Q: The target is a YCII-related domain-containing protein from the Bacteroidota/Chlorobiota group: MKHFVVEIIYKASIEKISELRPVHREFLKKGYEKGLLLVSGPQTPQIGGIVIARAESMEEIAEYFSGDPYSTANAAHYQFIEFTPVSRQEFMNGWINDK

The starting nanobody, numbered sequentially, is: QVQLQESGGGLVQAGGSLRLSCAASGSFLAILYSGWYRQAPGKQRELLASIMSDGKTRYADSVKDRFTISRDNAKNTVYLQINSLKPEDTAVYYCNSFVLMPSGRGILYWGQGTQVTVSS

In silico complex, binder last:
């Protein structure tokens, strides 16, 4: 199991992002249900969003995000950074060590 | 920077075939994933086929008997062979690729799309 920071960087207007946000949230809900996503939210300032994710490979998480409404509408760029979570709060052990 | 360019679309009669190409150019370490999608007017973009860096392929049930994804690593090109075309296959076809950059970041790129029109 590998762990990632996913940076979503808006390249469309705030109006367009707001129109897409509900279907984007439904897309993320499926990722949470599959156990791929830990936490996500808008960046401060709101020029994008941050997602903490896990998958067996970077390819797998990138395929998942290819279906994101922000991606298919060409409304955002995506960058993926793999990291090793060597330090964590104890309550995170289940998600980090599970599978 | 990386650019993806689709080609091979066009007008074709029902029952015909086309070979779509998606060529990647620019500076990168590897293509880790590529997918072919389509979007018909008034519909959402749908995944048709994908190919991983290890060669593993996946297909949507609606097309698995008619469409074949393949890759030529020497040309950095991904293909979609689309056979037995029907009018309902009329759409803009998009490729995407997930690319490992020299910086160590993975970046997702989309092409601009190529039109496929199937006449009855």
């Amino acid at each position: 199991m590998k762990h990632f920071v996913v940076e979503i960087i808006y390249k469309a207007s705030i109006e367009k992002i707001s129109e897409l946000r509900p279907v984007h949230r439904e897309f993320l809900k499926k990722g949470y249900e599959k156990g791929l996503l830990l936490v996500s939210g808008p960046q401060t300032p709101q020029i994008g969003g941050i997602v903490i994710a896990r998958a067996e490979s970077m390819e797998e998480i990138a395929e998942y995000f290819s279906g994101d409404p922000y991606s298919t509408a060409n409304a955002a760029h995506y960058q993926f950074i793999e990291f090793t979570p060597v330090s964590r709060q104890e309550f995170m052990n289940g998600w980090i060590n599970d599978k | 920077q990386v650019q993806l360019q689709e080609s091979g679309g066009g007008l074709v009669q029902a029952g015909g075939s086309l070979r779509l190409s998606c060529a990647a150019s620019g500076s990168f370490l590897a293509i880790l994933y590529s997918g072919w999608y389509r979007q018909a007017p008034g519909k959402q973009r749908e995944l048709l086929a994908s190919i991983m860096s290890d060669g593993k392929t996946r297909y949507a049930d609606s097309v698995k008997d008619r469409f074949t994804i393949s890759r030529d690593n020497a040309k950095n090109t991904v293909y979609l062979q689309i056979n037995s075309l029907k009018p309902e296959d009329t759409a803009v076809y998009y490729c995407n690729s997930f690319v490992l950059m020299p910086s160590g970041r993975g970046i997702l790129y989309w092409g601009q799309g190529t039109q496929v029109t199937v006449s009855s």

Where do they meet?

A: The site spans the target's helical residues Met58, Glu59, Ala62, Glu63, Ser66, Ser71 and Thr72, and its strand residues Glu7 and His77 through Ile81. Every structure and outcome here comes from computation, with nothing measured. Each design substitutes binder residues in the reference, the best design so far.

Q: Evaluate aspartate in place of Tyr33 in CDR1, with asparagine in place of Ser50 in CDR2.

A: A far worse binder, by prediction. Tyr33 rests against target Glu59 and Glu63, and Ser50 hydrogen-bonds to Glu63. The variant has no reliable placement, and either substitution could be responsible.

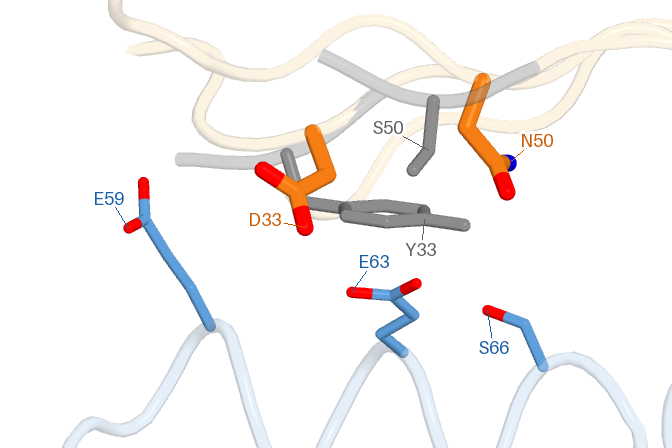
Aspartate 33 and asparagine 50 near target Glu59, Glu63 and Ser66, with old side chains gray, new ones orange and target residues blue. In every panel, a dashed line is a polar contact in that particular model; only those that persist from model to model count as bonds in the text.

Q: Does aspartate in place of Tyr33 alone bind more tightly or loosely?

A: Far more loosely, the prediction says, again without a dependable structure. This substitution suffices, probably because it removes the ring and brings negative charge near two target glutamates.

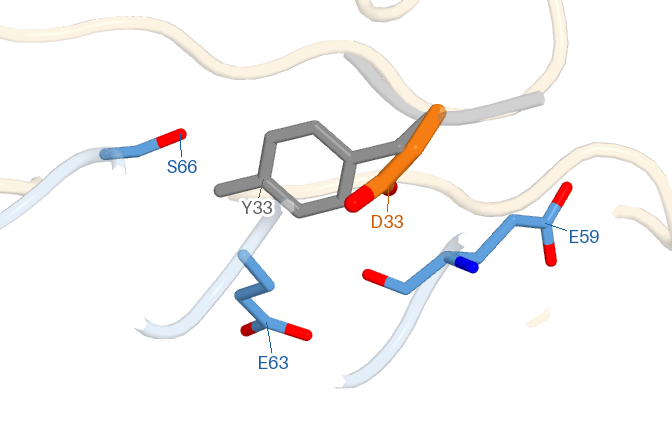
Aspartate in place of Tyr33, near target Glu59, Glu63 and Ser66.

Q: Predict how valine in place of Ile107, in CDR3, affects complex formation.

A: It is predicted to be essentially unaffected. Isoleucine lies against target Gln79, while the shorter valine only grazes Tyr78 and Gln79, so that packing seems to contribute little.

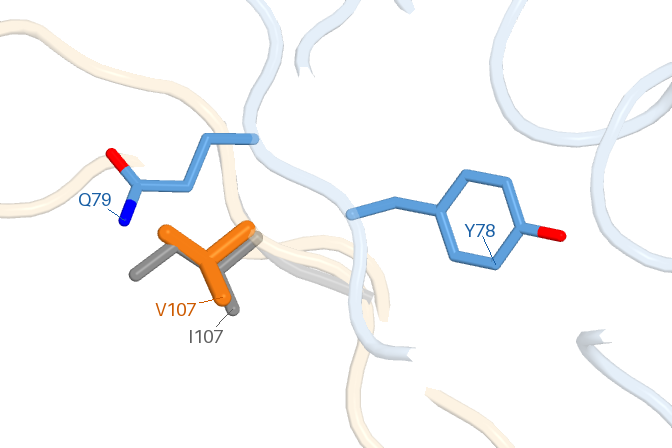
Valine in place of Ile107, near target Tyr78 and Gln79.

Q: Evaluate tyrosine in place of Phe98, in CDR3.

A: A far worse predicted binder. Phenylalanine nestles against target Met58, Ala62 and Phe80, whereas tyrosine yields no trustworthy arrangement. This nonpolar patch may have neither room nor a partner for the hydroxyl.

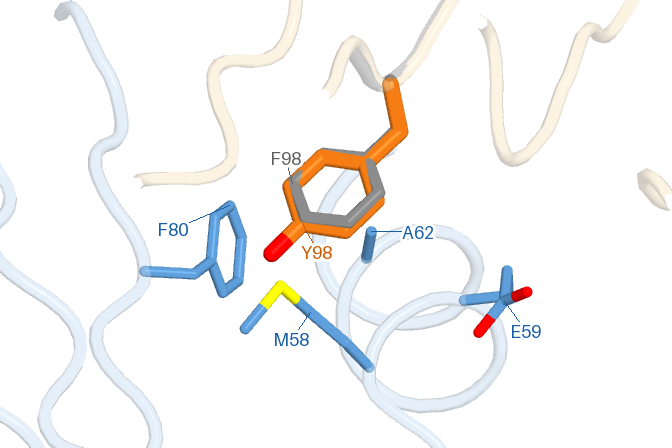
Tyrosine in place of Phe98, overlaid on the earlier pose, with target Met58, Glu59, Ala62 and Phe80.

Q: Is binding tighter or looser with serine in place of Lys56, in CDR2, and aspartate in place of Ile107?

A: Tighter, as modelled, and this design becomes the reference. Asp107 packs against and hydrogen-bonds to target His77 and Gln79, where isoleucine only leans on Gln79. Binder Tyr109 also gains contact with His77. Neither residue at 56 steadily touches the target, so aspartate is the likelier cause, though it is not isolated.

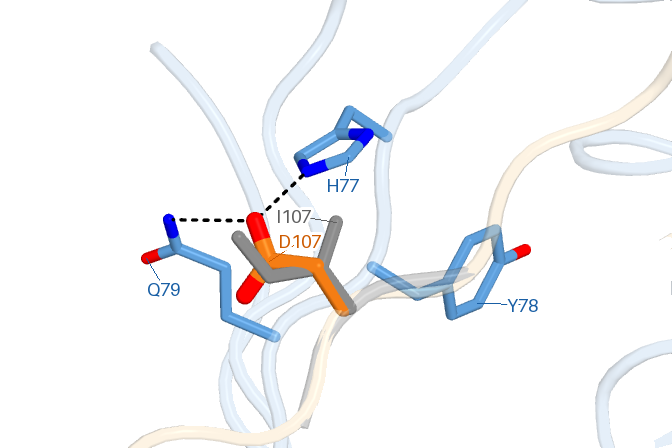
Aspartate in place of Ile107, with target His77, Tyr78 and Gln79.

Q: What does serine in place of Gly106, in CDR3, do to complex formation?

A: It is predicted to be strongly disfavoured. Glycine's backbone hydrogen-bonds to that of target Phe80, and serine leaves the complex unresolved. This pairing may depend on glycine's small size or flexibility.

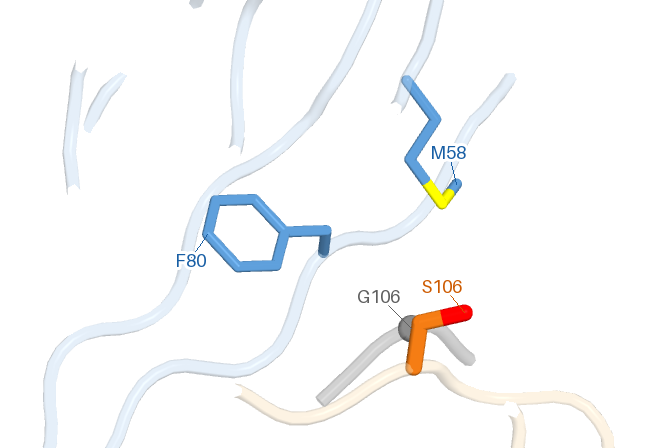
Serine in place of Gly106, near target Met58 and Phe80.

Q: Evaluate leucine in place of Gly106, with serine in place of Asp107.

A: A worse binder in the model. Leu106 keeps the backbone bond and packs against target Phe80, but Ser107 forfeits the hydrogen bonds to His77 and Gln79. The binder's CDR1 contacts also shift, with Tyr33 leaving target Glu63.

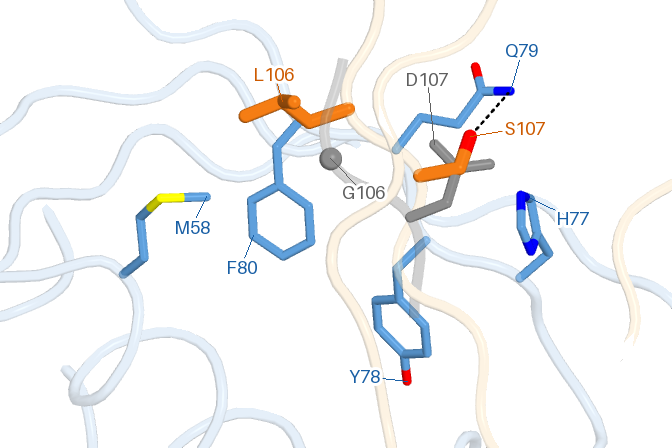
Leucine 106 and serine 107, with target Met58 and His77 through Phe80.

Q: Does asparagine in place of Asp107 tighten or loosen binding?

A: It is expected to loosen it. Asparagine only brushes target Tyr78 and Gln79. Binder Arg105 loses its salt bridge to target Glu7, Leu108 its backbone bond to Tyr78, and Tyr109 its contact with His77. Since the size is similar, the carboxylate itself appears to matter.

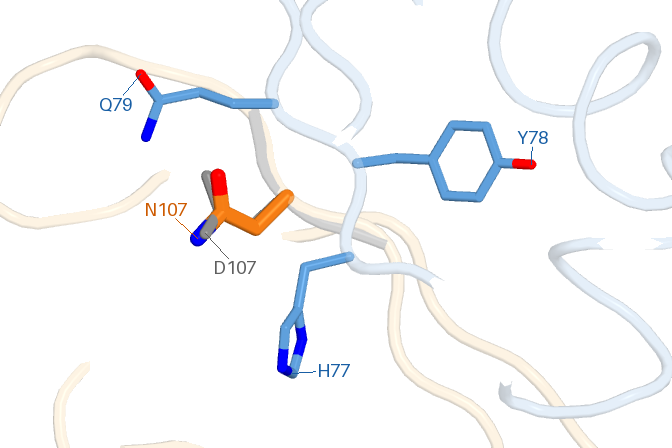
Asparagine in place of Asp107, with target His77, Tyr78 and Gln79.

Q: Predict complex formation with leucine in place of Arg105, in CDR3, and glutamine in place of Asp107.

A: It is predicted to be disfavoured. Leu105 still touches target Ile81 but cannot reproduce arginine's salt bridge to Glu7 or hydrogen bond to Gln79. Gln107 holds target Gln79 but loses His77. Either loss could contribute.

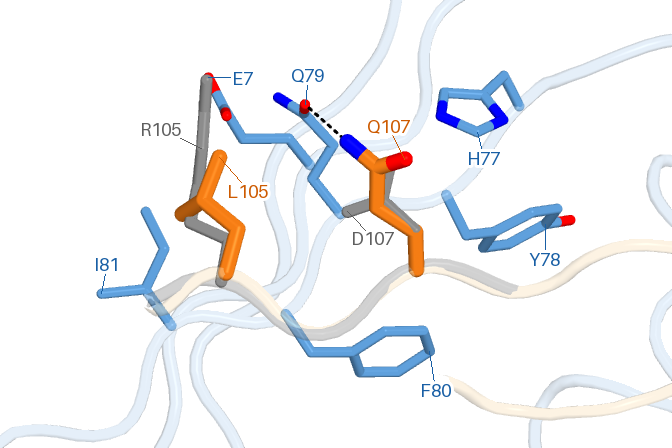
Leucine 105 and glutamine 107, with target Glu7 and His77 through Ile81.

Q: Evaluate histidine in place of Tyr33, with alanine in place of Asp107.

A: A worse predicted binder. Histidine preserves the reference tyrosine's packing on target Glu59 and Glu63 and its hydrogen bond to Glu63. Alanine's methyl cannot bond to target His77 or Gln79, making it the likelier cause.

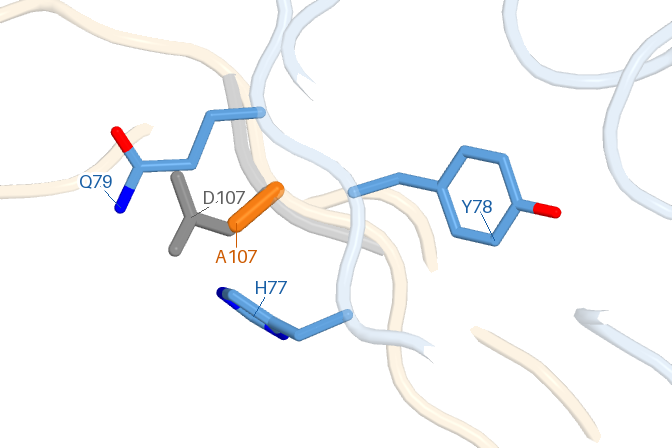
Alanine in place of Asp107, with target His77, Tyr78 and Gln79.

Q: Is binding tighter or looser with asparagine in place of Ser34, in CDR1, and isoleucine in place of Met52, in CDR2?

A: Tighter, by prediction, so both enter the reference. Isoleucine lies against target Glu59 as methionine does, and neither residue at 34 makes steady contact. The contacts do not explain the gain.

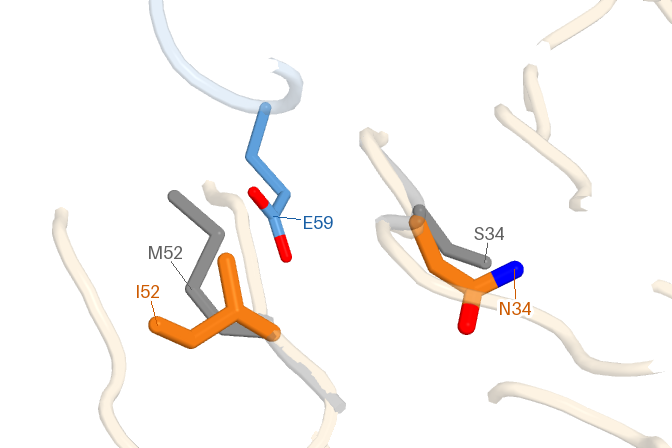
Isoleucine 52 and asparagine 34, with target Glu59.

Q: How does leucine in place of Gly106, by itself, affect complex formation?

A: It is predicted to be strongly disfavoured. Glycine's backbone bond to target Phe80 gives way to no credible docking. Leucine does dock in the earlier design with Ser107, so its effect seems to depend on context, though both designs lose ground.

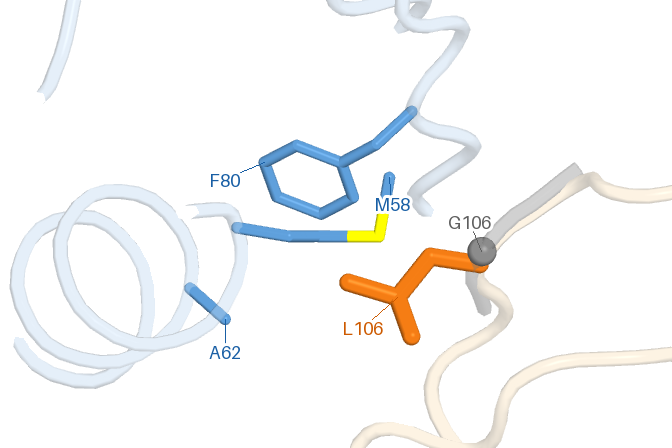
Leucine in place of Gly106, near target Met58, Ala62 and Phe80.

Q: Evaluate leucine in place of Ile52, with glutamine in place of Asn96, in CDR3.

A: A worse binder, as computed. Position 52 still touches target Glu59, and 96 still bonds to Ser66, but binder Tyr33 and Ser50 lose their hydrogen bonds to target Glu63. Either altered shape might nudge the binder aside.

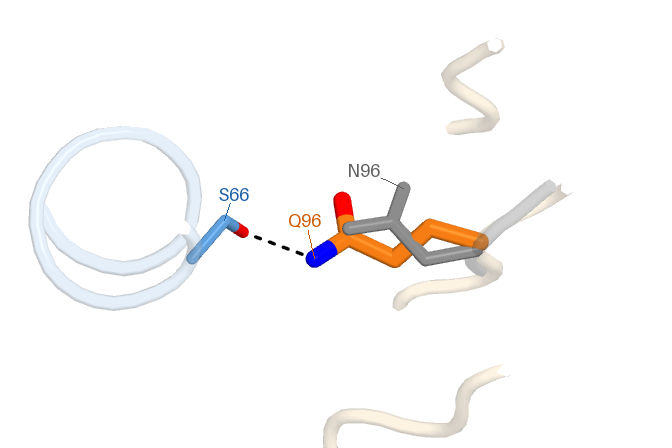
Glutamine in place of Asn96, with target Ser66.

Q: Do phenylalanine in place of Ser53, in CDR2, and glycine in place of Arg105 tighten or loosen binding?

A: Predicted binding is far looser. Phe53 packs against target Glu59, which serine only skims in this reference. Gly105 gives up arginine's contacts with target Glu7, Gln79 and Ile81, and binder Asp107 releases Gln79. Losing arginine plausibly dominates, but it is not tested alone.

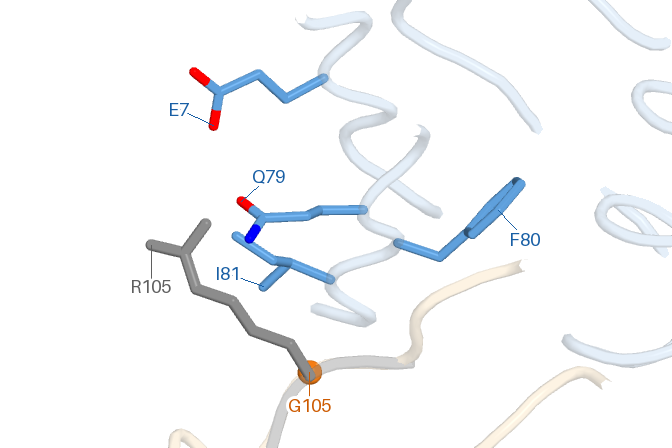
Glycine in place of Arg105, with target Glu7, Gln79, Phe80 and Ile81.

Q: Predict complex formation with proline in place of Gly106.

A: It is predicted to be strongly disfavoured. Proline touches target Met58, but the backbone bond to Phe80 disappears, as does binder Arg105's salt bridge to Glu7. Proline's rigid ring and missing amide hydrogen probably suit this pairing poorly.

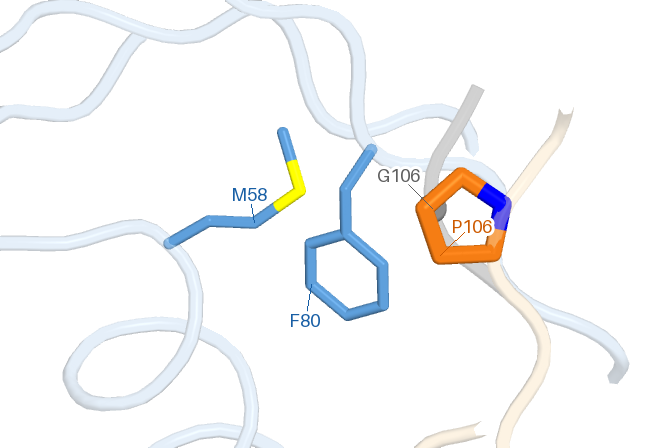
Proline in place of Gly106, with target Met58 and Phe80.

Q: Evaluate aspartate in place of Asn96.

A: A far worse predicted binder. The hydrogen bond to target Ser66 survives, but binder Ser50 loses its bond to Glu63, and Asp107 lets go of Gln79. Added negative charge may be unwelcome facing this acidic helix.

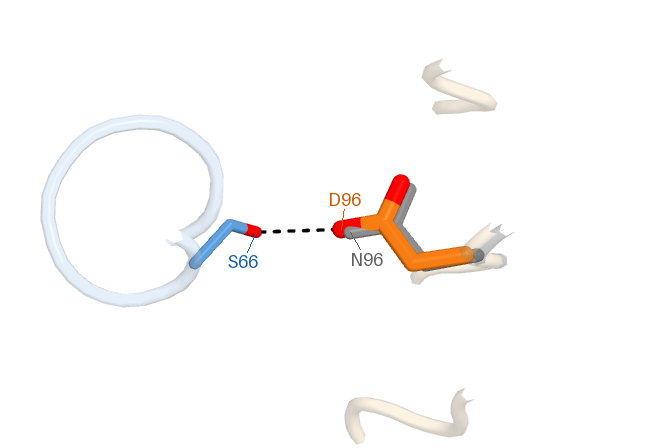
Aspartate in place of Asn96, with target Ser66.

Q: Is binding tighter or looser with valine in place of Gly106 and serine in place of Tyr109, both in CDR3?

A: Far looser, in the model. Valine presses against target Phe80 without glycine's backbone bond, and serine loses tyrosine's contact with His77. Binder Phe98 also leaves target Met58. Both substitutions may contribute.

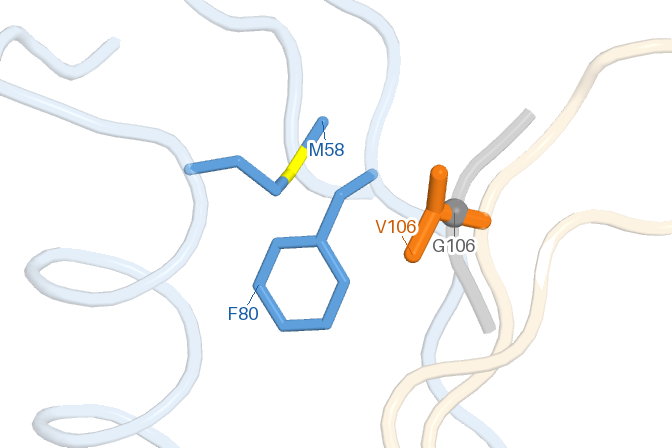
Valine in place of Gly106, with target Met58 and Phe80.

Q: What does leucine in place of Phe98 do to complex formation?

A: It is predicted to be strongly favoured, making this the reference. Leucine touches the same target residues, Met58, Glu59, Ala62 and Phe80, while binder Leu108 shifts its packing from target Ser66 to Tyr78. A smaller nonpolar side chain probably fits better, consistent with tyrosine's poor showing.

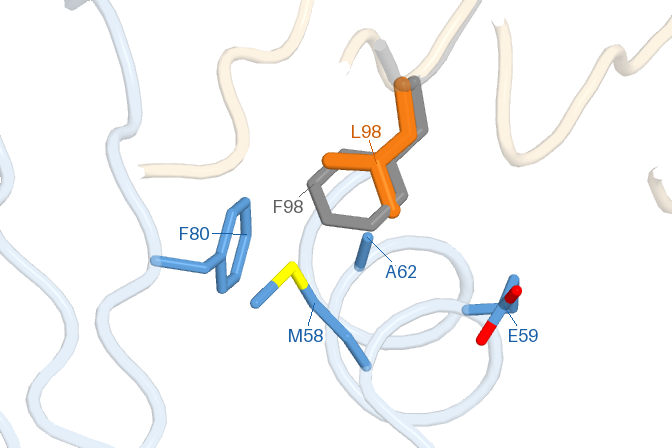
Leucine in place of Phe98, with target Met58, Glu59, Ala62 and Phe80.

Q: Which design is best overall?

A: The one carrying Asn34, Ile52, Ser56, Leu98 and Asp107, confidently modelled and predicted to bind far better than the start: QVQLQESGGGLVQAGGSLRLSCAASGSFLAILYNGWYRQAPGKQRELLASIISDGSTRYADSVKDRFTISRDNAKNTVYLQINSLKPEDTAVYYCNSLVLMPSGRGDLYWGQGTQVTVSS

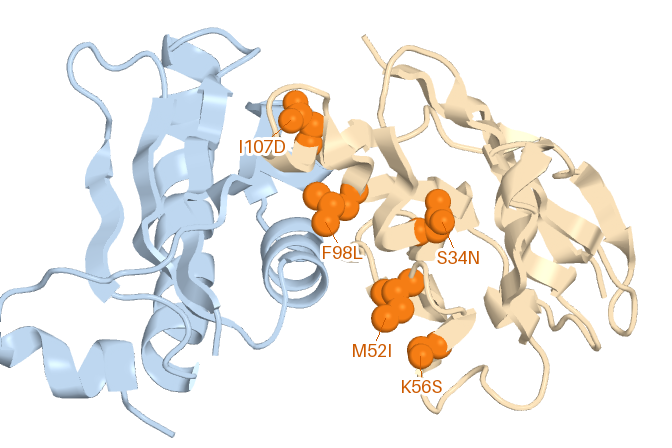
The final complex, with the target pale blue, the binder pale orange and substituted side chains as orange spheres.

Q: What does this target want from a binder?

A: The predictions favour a CDR3 that pairs with the target's strand, through the backbones of Gly106 and Leu108 to target Phe80 and Tyr78. Around that pairing, they favour Arg105 reaching target Glu7 and Asp107 bonding to His77 and Gln79. The target's Met58, Ala62 and Phe80 patch prefers leucine at binder position 98.

Along the helix, they favour keeping binder Tyr33, Ser50 and Arg58 on target Glu63, Ile52 on Glu59, and Asn96 on Ser66. The framework's Arg45 and Trp110 bond to target Thr72 and Ser71, though neither is varied.

They argue against negative charge at binder positions 33 and 96, tyrosine at 98, neutral replacements for Asp107, and giving up Gly106.